# Reshaping a nanobody against a RelE/ParE family toxin

A phenylalanine stood out at this site, sitting in a target loop just past a long helix, within reach of both CDR2 and CDR3 of the binder. The target was a RelE/ParE family toxin from a type II toxin-antitoxin system of Pseudomonadota, and the binder was a 125-residue nanobody.

Target sequence: MTVFVTKEFARFAHKFRLSADRLLRAAAEVMDGRYDADLGGGVFKQRVAREGGGKSGGFRTIVVFRAGDHSFFVHGFAKSDKANVSAKELKALRQLANVLLGFSDVELRTAQGAGELVEVVRNDEEQDG

Starting nanobody: QVQLVESGGGSVQAGGSLRLSCAASGQTDDILAMGWFRQAPGKEREGVAALIKLARFAYYADSVKGRFTVSLDNAKNTVYLQMNSLKPEDTALYYCAATEHISSREINEREFDYWGQGTQVTVSA

Backbone model:
């Protein structure tokens, strides 16, 4: 399983203290067919509890793209900012999925080298590397 | 109707930098992506870079990867193209474009609905 975040989602995850372990668990749940909503076209909505928050008070909604063994976190929001993904936002997310899920492994690594994608790794693996 | 106004073009020596701007106005709520195209004399117009607004995700033609960066100021409805390490082959008329639809990873002019008038970039040896 390979998990990427966009640079914008990385800022969101840092701001709301969504750890690498939480993101990897969320991606694994989506891969197993466990998600809040299937939005079509490889686009999924999932809720992730933040560190120290309860289910009712600490959730963040995230949008995950999945194709095969790859997952991409591309959008996130708190319930206090908006209730759900609008129809216009969903259209944009599906079009982004068409672009990202069409990338070859070489194209993904190029986007990573350009800073547009960041691979999510566990802290233990970073210490070993 | 969407209007696009480019600015920031000019002349620089090879190795130099320029920053292009494209301000969008009008009915912009349905714009999903903005991009940059260029046309050198005697050549077909080609895609340079595109940005999907919601995720602020940018992607690039192979010829400019690592040298050009697209960014968005959502409050001003303005997209920028930062061009670094410029080469004489980057000389072209640069167009801003916008679309309500994009379906592939290629930066294809057929998918872009709205176009600016262009701004000239000239890179001398």

Every structure and binding effect here was computed, not measured. Numbering runs sequentially along each chain and follows no antibody scheme.

At the start, CDR1 lay near the beginning of that helix, at target Lys88 through Gln95. CDR2 reached hydrophobic side chains along it and the neighbouring strands, while CDR3 ran toward target Phe103 and Glu107. Each mutant was built on the best nanobody so far, called the template, and compared with it.

## Tyr30, Gly55 and Ser57

With tyrosine in place of Asp30, glycine in place of Ala55 and serine in place of Phe57, binding was expected to fall sharply. No reliable complex emerged. In the template, Asp30 formed a salt bridge with target Lys88, Ala55 only grazed the surface, and Phe57 nestled among target Leu96, Leu100, Phe103, Glu116 and Leu117. Losing that ring was a plausible cause, though not an isolated one.

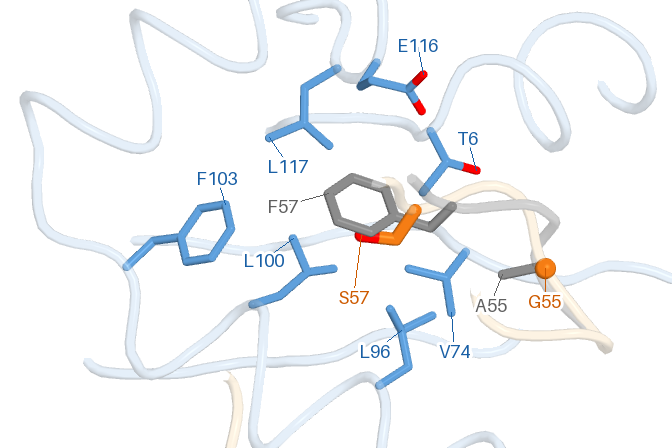
Serine in place of Phe57 and glycine in place of Ala55, laid onto the template's pose near target Leu96, Leu100 and Phe103, with old side chains gray, new ones orange and target residues blue. In every panel, a dashed line is a polar contact in that particular model; the text counts only contacts that most of the models share.

## Ile32, Pro54 and Ser58

Next came isoleucine in place of Leu32, proline in place of Leu54 and serine in place of Ala58, and predicted affinity worsened. Leu54 had touched target His75, Glu89, Ala92 and Leu93, whereas the compact proline reached only Ala92. Ile32 lost target Lys91, and Ser58 kept the backbone hydrogen bond to target Glu116. Thinner coverage of the helix may have outweighed the packing gained elsewhere.

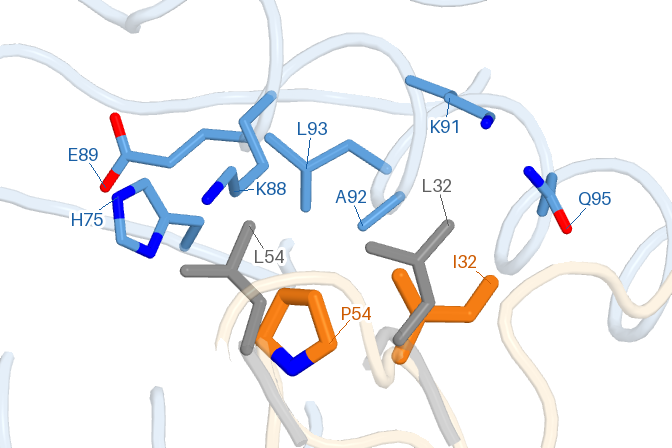
Proline in place of Leu54 and isoleucine in place of Leu32, beside target Glu89, Lys91 and Ala92.

## Pro30, Phe58 and Ala102

With proline in place of Asp30, phenylalanine in place of Ala58 and alanine in place of Ile102, modelled recognition was far poorer. The binding mode was uncertain. Positions 58 and 102 had made backbone hydrogen bonds to target Glu116 and Gln95, respectively. A bulky ring at 58 might have crowded its backbone away, and proline could not replace the aspartate's charge.

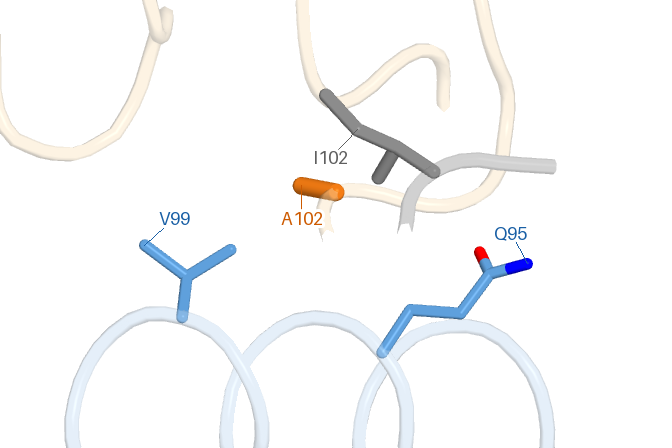
Alanine in place of Ile102, near target Gln95 and Val99.

## Gly56, Leu57 and Ser58

Glycine in place of Arg56, leucine in place of Phe57 and serine in place of Ala58 together weakened the predicted interaction. The mutant could not be placed reliably. Arg56 had rested against target Glu8, and leucine, although hydrophobic, offered less surface than Phe57 to the patch around target Leu100. The individual effects could not be separated.

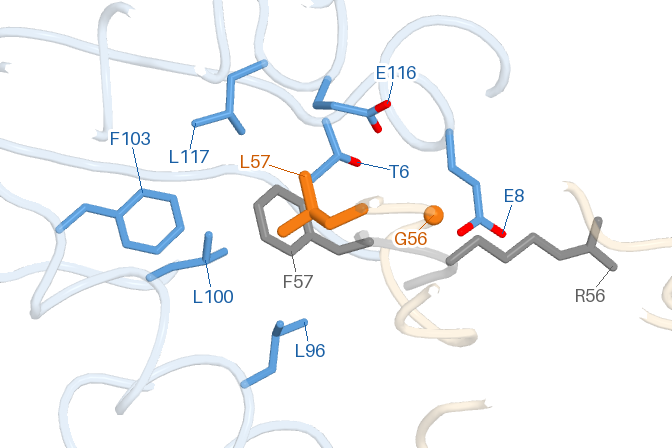
Leucine in place of Phe57 and glycine in place of Arg56, with target Glu8, Leu100 and Phe103.

## His105

After histidine went in place of Arg105 in CDR3, predicted affinity improved. Histidine kept the packing against target Val99, Gly102 and Phe103 and the hydrogen bond to the Gly102 backbone, but gave up the salt bridge to target Glu107. Elsewhere, nanobody Tyr59 gained contact with Phe103, while Leu54 lost target His75 and His101 lost its hydrogen bond to target Gln95. These trades did not clearly explain the gain. This mutant became the template.

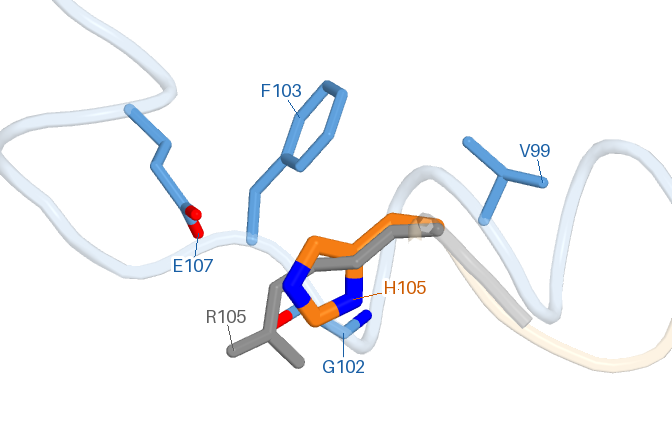
Histidine in place of Arg105, beside target Val99, Gly102, Phe103 and Glu107.

## Leu29, Trp57 and Thr101

Leucine in place of Asp29, tryptophan in place of Phe57 and threonine in place of His101 were predicted to strongly disfavor complex formation. No dependable arrangement was found. Asp29 and His101 had only brushed target Lys88 and Gln95, so suspicion fell on tryptophan, perhaps too large for the space Phe57 filled.

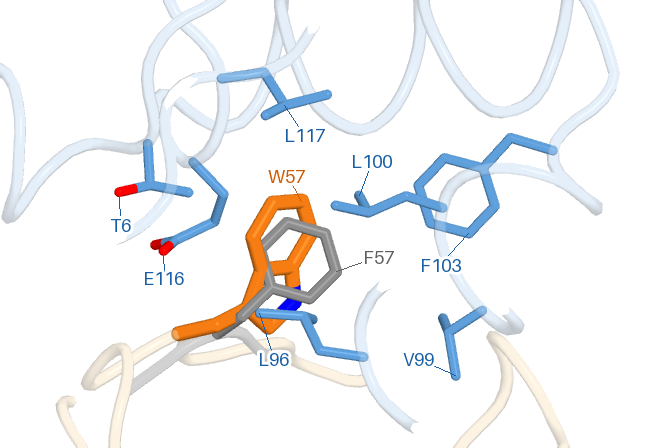
Tryptophan in place of Phe57, among target Leu96, Leu100, Phe103 and Leu117.

## Leu52, Lys101 and Arg105

With leucine in place of Ile52, lysine in place of His101 and arginine in place of His105, binding was expected to decrease. Leu52 still touched target Leu96 and Val99, and Lys101 remained marginal. Arg105 restored the salt bridge to target Glu107. The contacts left the decline unexplained, although it agreed with the earlier preference for histidine.

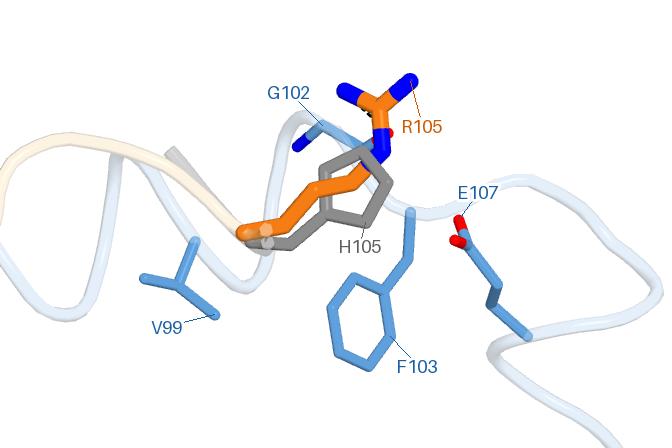
Arginine in place of His105, with target Gly102, Phe103 and Glu107.

## Ser29

With serine in place of Asp29, predicted affinity was maintained. Both residues merely skimmed target Lys88, suggesting that the negative charge contributed little at this edge of CDR1. The template kept its aspartate.

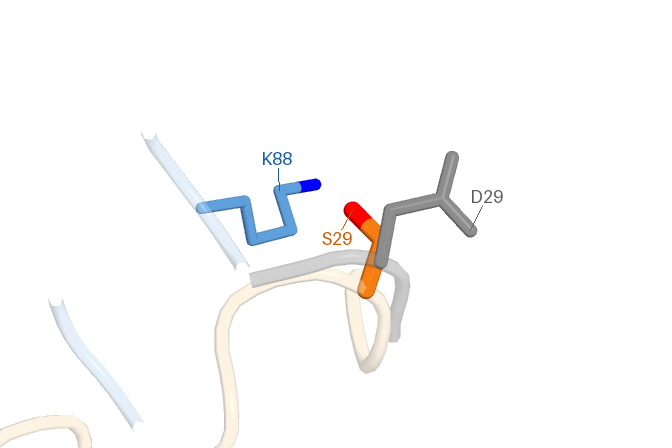
Serine in place of Asp29, near target Lys88.

## Ile54, Thr57 and Phe102

Given isoleucine in place of Leu54, threonine in place of Phe57 and phenylalanine in place of Ile102, modelled recognition was much poorer. Its position on the target was unresolved. Leu54's packing against target Glu89, Ala92 and Leu93 and Ile102's backbone bond to target Gln95 were both at stake, but a small polar threonine seemed especially ill-suited to Phe57's hydrophobic surroundings.

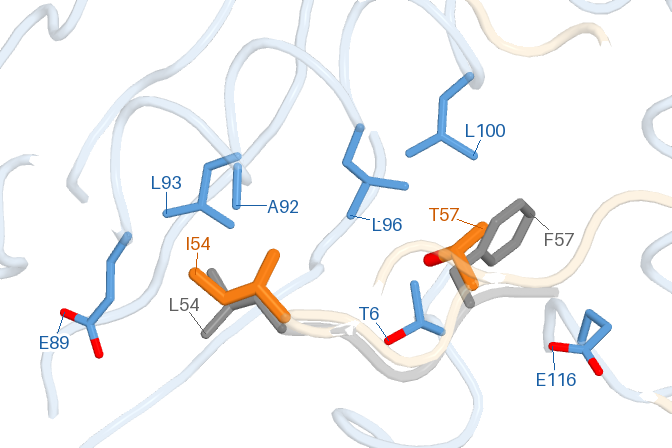
Isoleucine in place of Leu54 and threonine in place of Phe57, laid onto the template's pose near target Ala92, Leu96 and Leu100.

## Arg100

Arginine in place of Glu100 left the predicted interaction about where it was. Backbone hydrogen bonds to target Lys91 and Gln95 faded to faint contact, while framework Lys65 gained a hydrogen bond to target Thr110. Tolerating a charge reversal suggested that this side chain mattered little. Glu100 stayed.

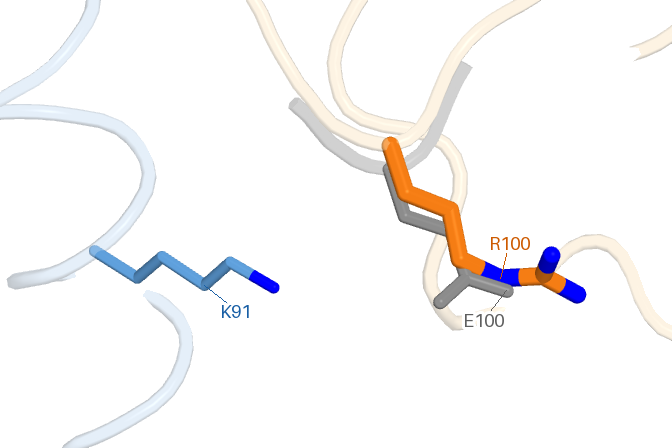
Arginine in place of Glu100, near target Lys91.

## Tyr54, Gly58 and Val102

After tyrosine in place of Leu54, glycine in place of Ala58 and valine in place of Ile102, predicted affinity improved. Tyrosine preserved leucine's packing and added hydrogen bonds to target His75 and Glu89, as a ring tipped with a hydroxyl can. Gly58 kept the backbone bond to target Glu116, and Val102 bonded through its backbone to target Asn98 as well as Gln95.

Nanobody Arg56, Phe57 and Tyr60 also gained contacts with target Lys7, Thr6 and Ala114, respectively, while Asp30 lost its salt bridge and Ile52 left target Val99. No substitution could take sole credit, and all three entered the template.

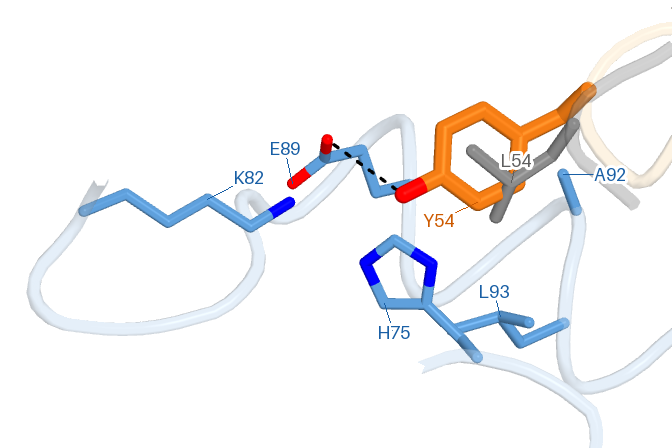
Tyrosine in place of Leu54, among target His75, Glu89, Ala92 and Leu93.

## Ser56

Serine in place of Arg56 was predicted to leave complex formation essentially unaffected. Packing against target Glu8 disappeared, but the hydrogen bond to target Lys7 survived because it came from the backbone. The long side chain appeared dispensable, though the template retained it.

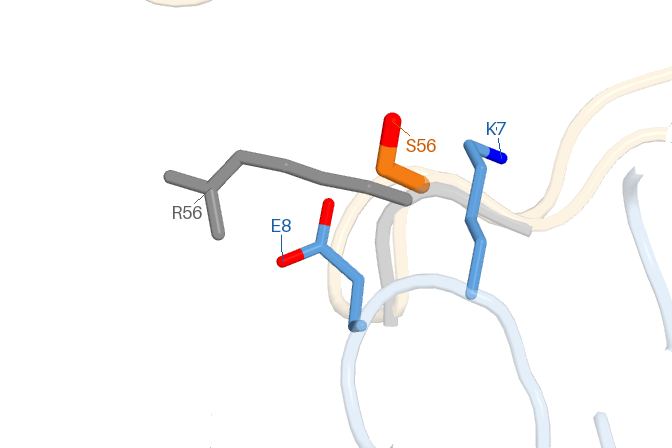
Serine in place of Arg56, beside target Lys7 and Glu8.

## Tyr32

With tyrosine in place of Leu32, binding was expected to increase. In this template, leucine touched target Lys91 and Gln95, and tyrosine also covered Ala92 between them. The broad ring probably lay well across the small alanine and the aliphatic stems of its neighbours. Tyr32 was carried forward.

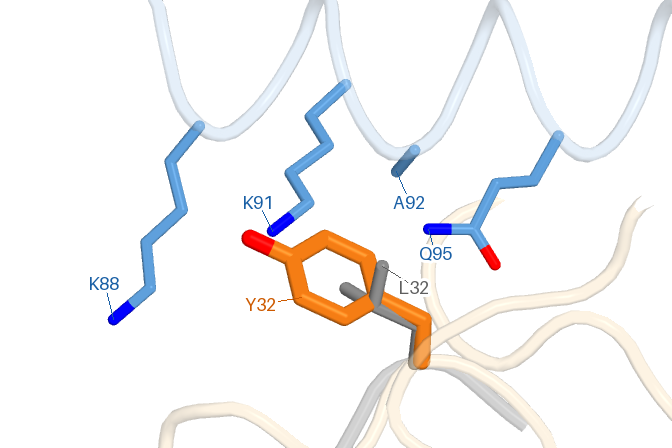
Tyrosine in place of Leu32, against target Lys91, Ala92 and Gln95.

## Arg54

With arginine in place of Tyr54, predicted affinity worsened. Arginine still touched target Glu89 and Ala92, but lost Leu93 and the hydrogen bonds to His75 and Glu89. Its positive charge produced no salt bridge with that glutamate, so ring shape and hydroxyl placement seemed more useful here.

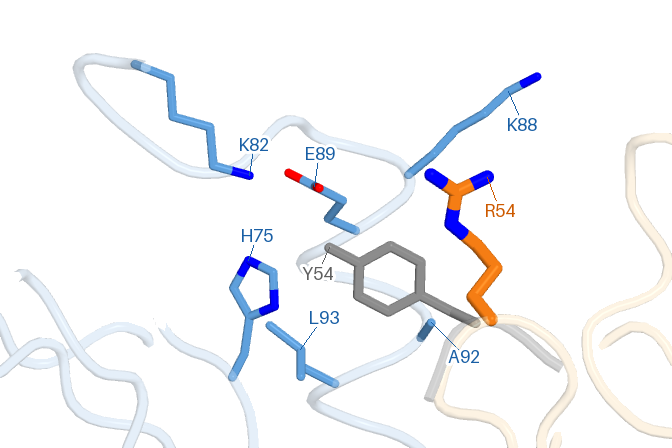
Arginine in place of Tyr54, near target His75, Glu89 and Leu93.

## Arg32, Arg59 and Asn104

With arginine in place of both Tyr32 and Tyr59, and asparagine in place of Ser104, modelled recognition was far poorer. No trustworthy complex resulted. Ser104 had been peripheral, but Tyr32 had covered the helix near target Lys91, and Tyr59 had leaned on target Val99 and Phe103. Positive charges may have suited neither the lysine nor that hydrophobic surface.

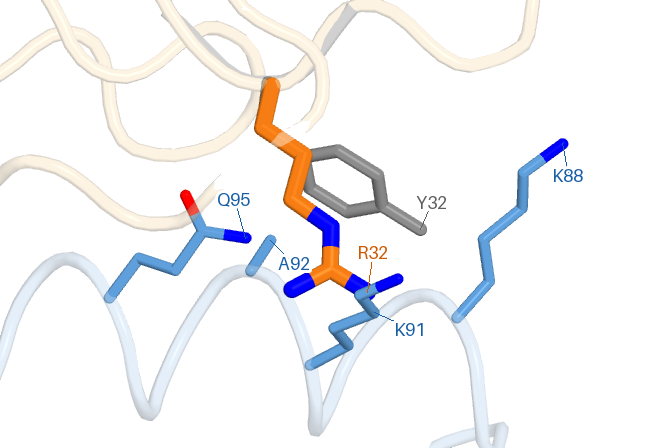
Arginine in place of Tyr32, laid onto the template's pose beside target Lys88, Lys91 and Gln95.

## Glu54

Glutamate in place of Tyr54 weakened the predicted interaction. Like arginine, it lost the hydrogen bonds and the contact with target Leu93, and it also brought a negative charge close to target Glu89. Since both charges fared worse, the missing tyrosine was probably the shared cause.

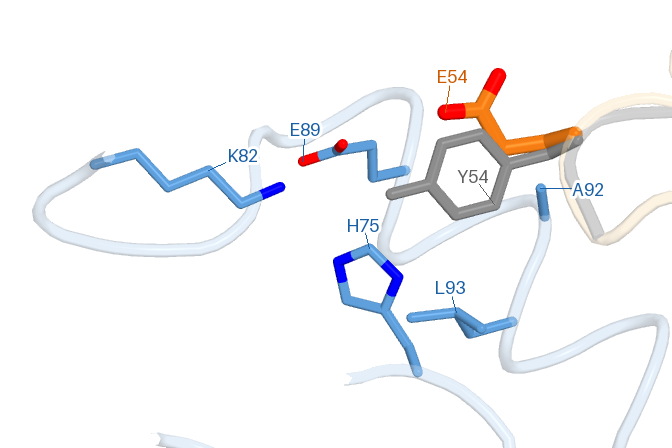
Glutamate in place of Tyr54, near target His75, Glu89 and Leu93.

## His57

After histidine went in place of Phe57, predicted affinity was greatly reduced. The mutant had no well-defined binding mode. Phenylalanine had contacted target Thr6, Leu96, Leu100, Phe103, Glu116 and Leu117, and a smaller, polar ring apparently could not stand in. This lone substitution supported the earlier suspicions about position 57.

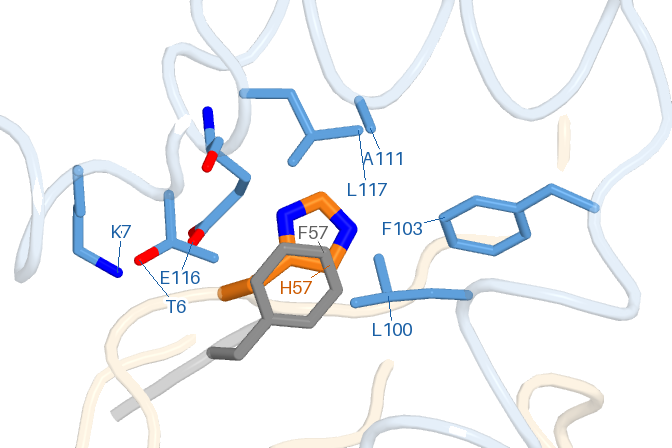
Histidine in place of Phe57, laid onto the template's pose among target Leu100, Phe103 and Leu117.

## Phe55, Ile102 and Lys105

Phenylalanine in place of Ala55, isoleucine in place of Val102 and lysine in place of His105 were predicted to leave complex formation about level. Phe55 reached target His75, Ala92, Leu93 and Leu96, but neighbouring Tyr54 lost His75 and Leu93, as though the rings competed. Ile102 kept both backbone bonds. Lys105 traded histidine's hydrogen bonds to target Gly102 and Glu107 for a salt bridge with Glu107. Gains and losses may have cancelled, and the template stood.

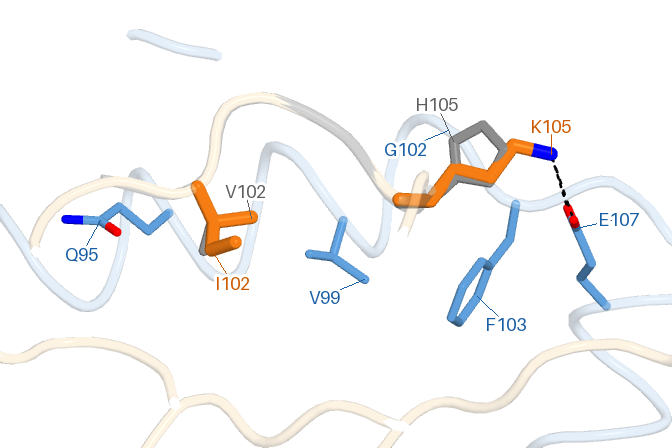
Lysine in place of His105 and isoleucine in place of Val102, with target Gln95, Val99 and Glu107.

## What this target wants from a binder

The best design was the template carrying Tyr32, Tyr54, Gly58, Val102 and His105. It had a confidently modelled interface and was predicted to bind far better than the starting nanobody.

Final nanobody: QVQLVESGGGSVQAGGSLRLSCAASGQTDDIYAMGWFRQAPGKEREGVAALIKYARFGYYADSVKGRFTVSLDNAKNTVYLQMNSLKPEDTALYYCAATEHVSSHEINEREFDYWGQGTQVTVSA

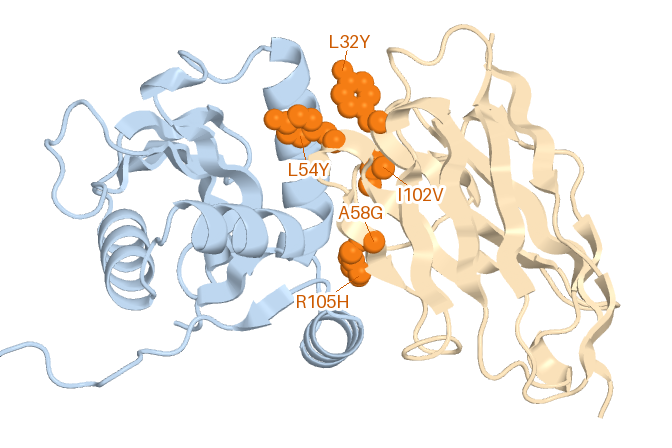
The whole final complex, with the target pale blue, the nanobody pale orange and side chains that differ from the start as orange spheres.

Above all, the predictions favored phenylalanine at nanobody position 57, against the hydrophobic patch of target Leu96, Leu100, Phe103 and Leu117. Every mutant replacing it did worse, although only histidine was tested alone. They also favored tyrosine at 54, bonding to target His75 and Glu89, tyrosine at 32 across the helix, and histidine over arginine at 105.

Nanobody positions 58 and 102 bonded through their backbones, with glycine and valine in the best design, and Tyr59 covered target Val99 and Phe103. Positions 29, 56 and 100 each tolerated the single substitution tried. The predictions argued against changing Phe57, putting either charge at 54, or giving up a well-fitted ring in the hope of a salt bridge.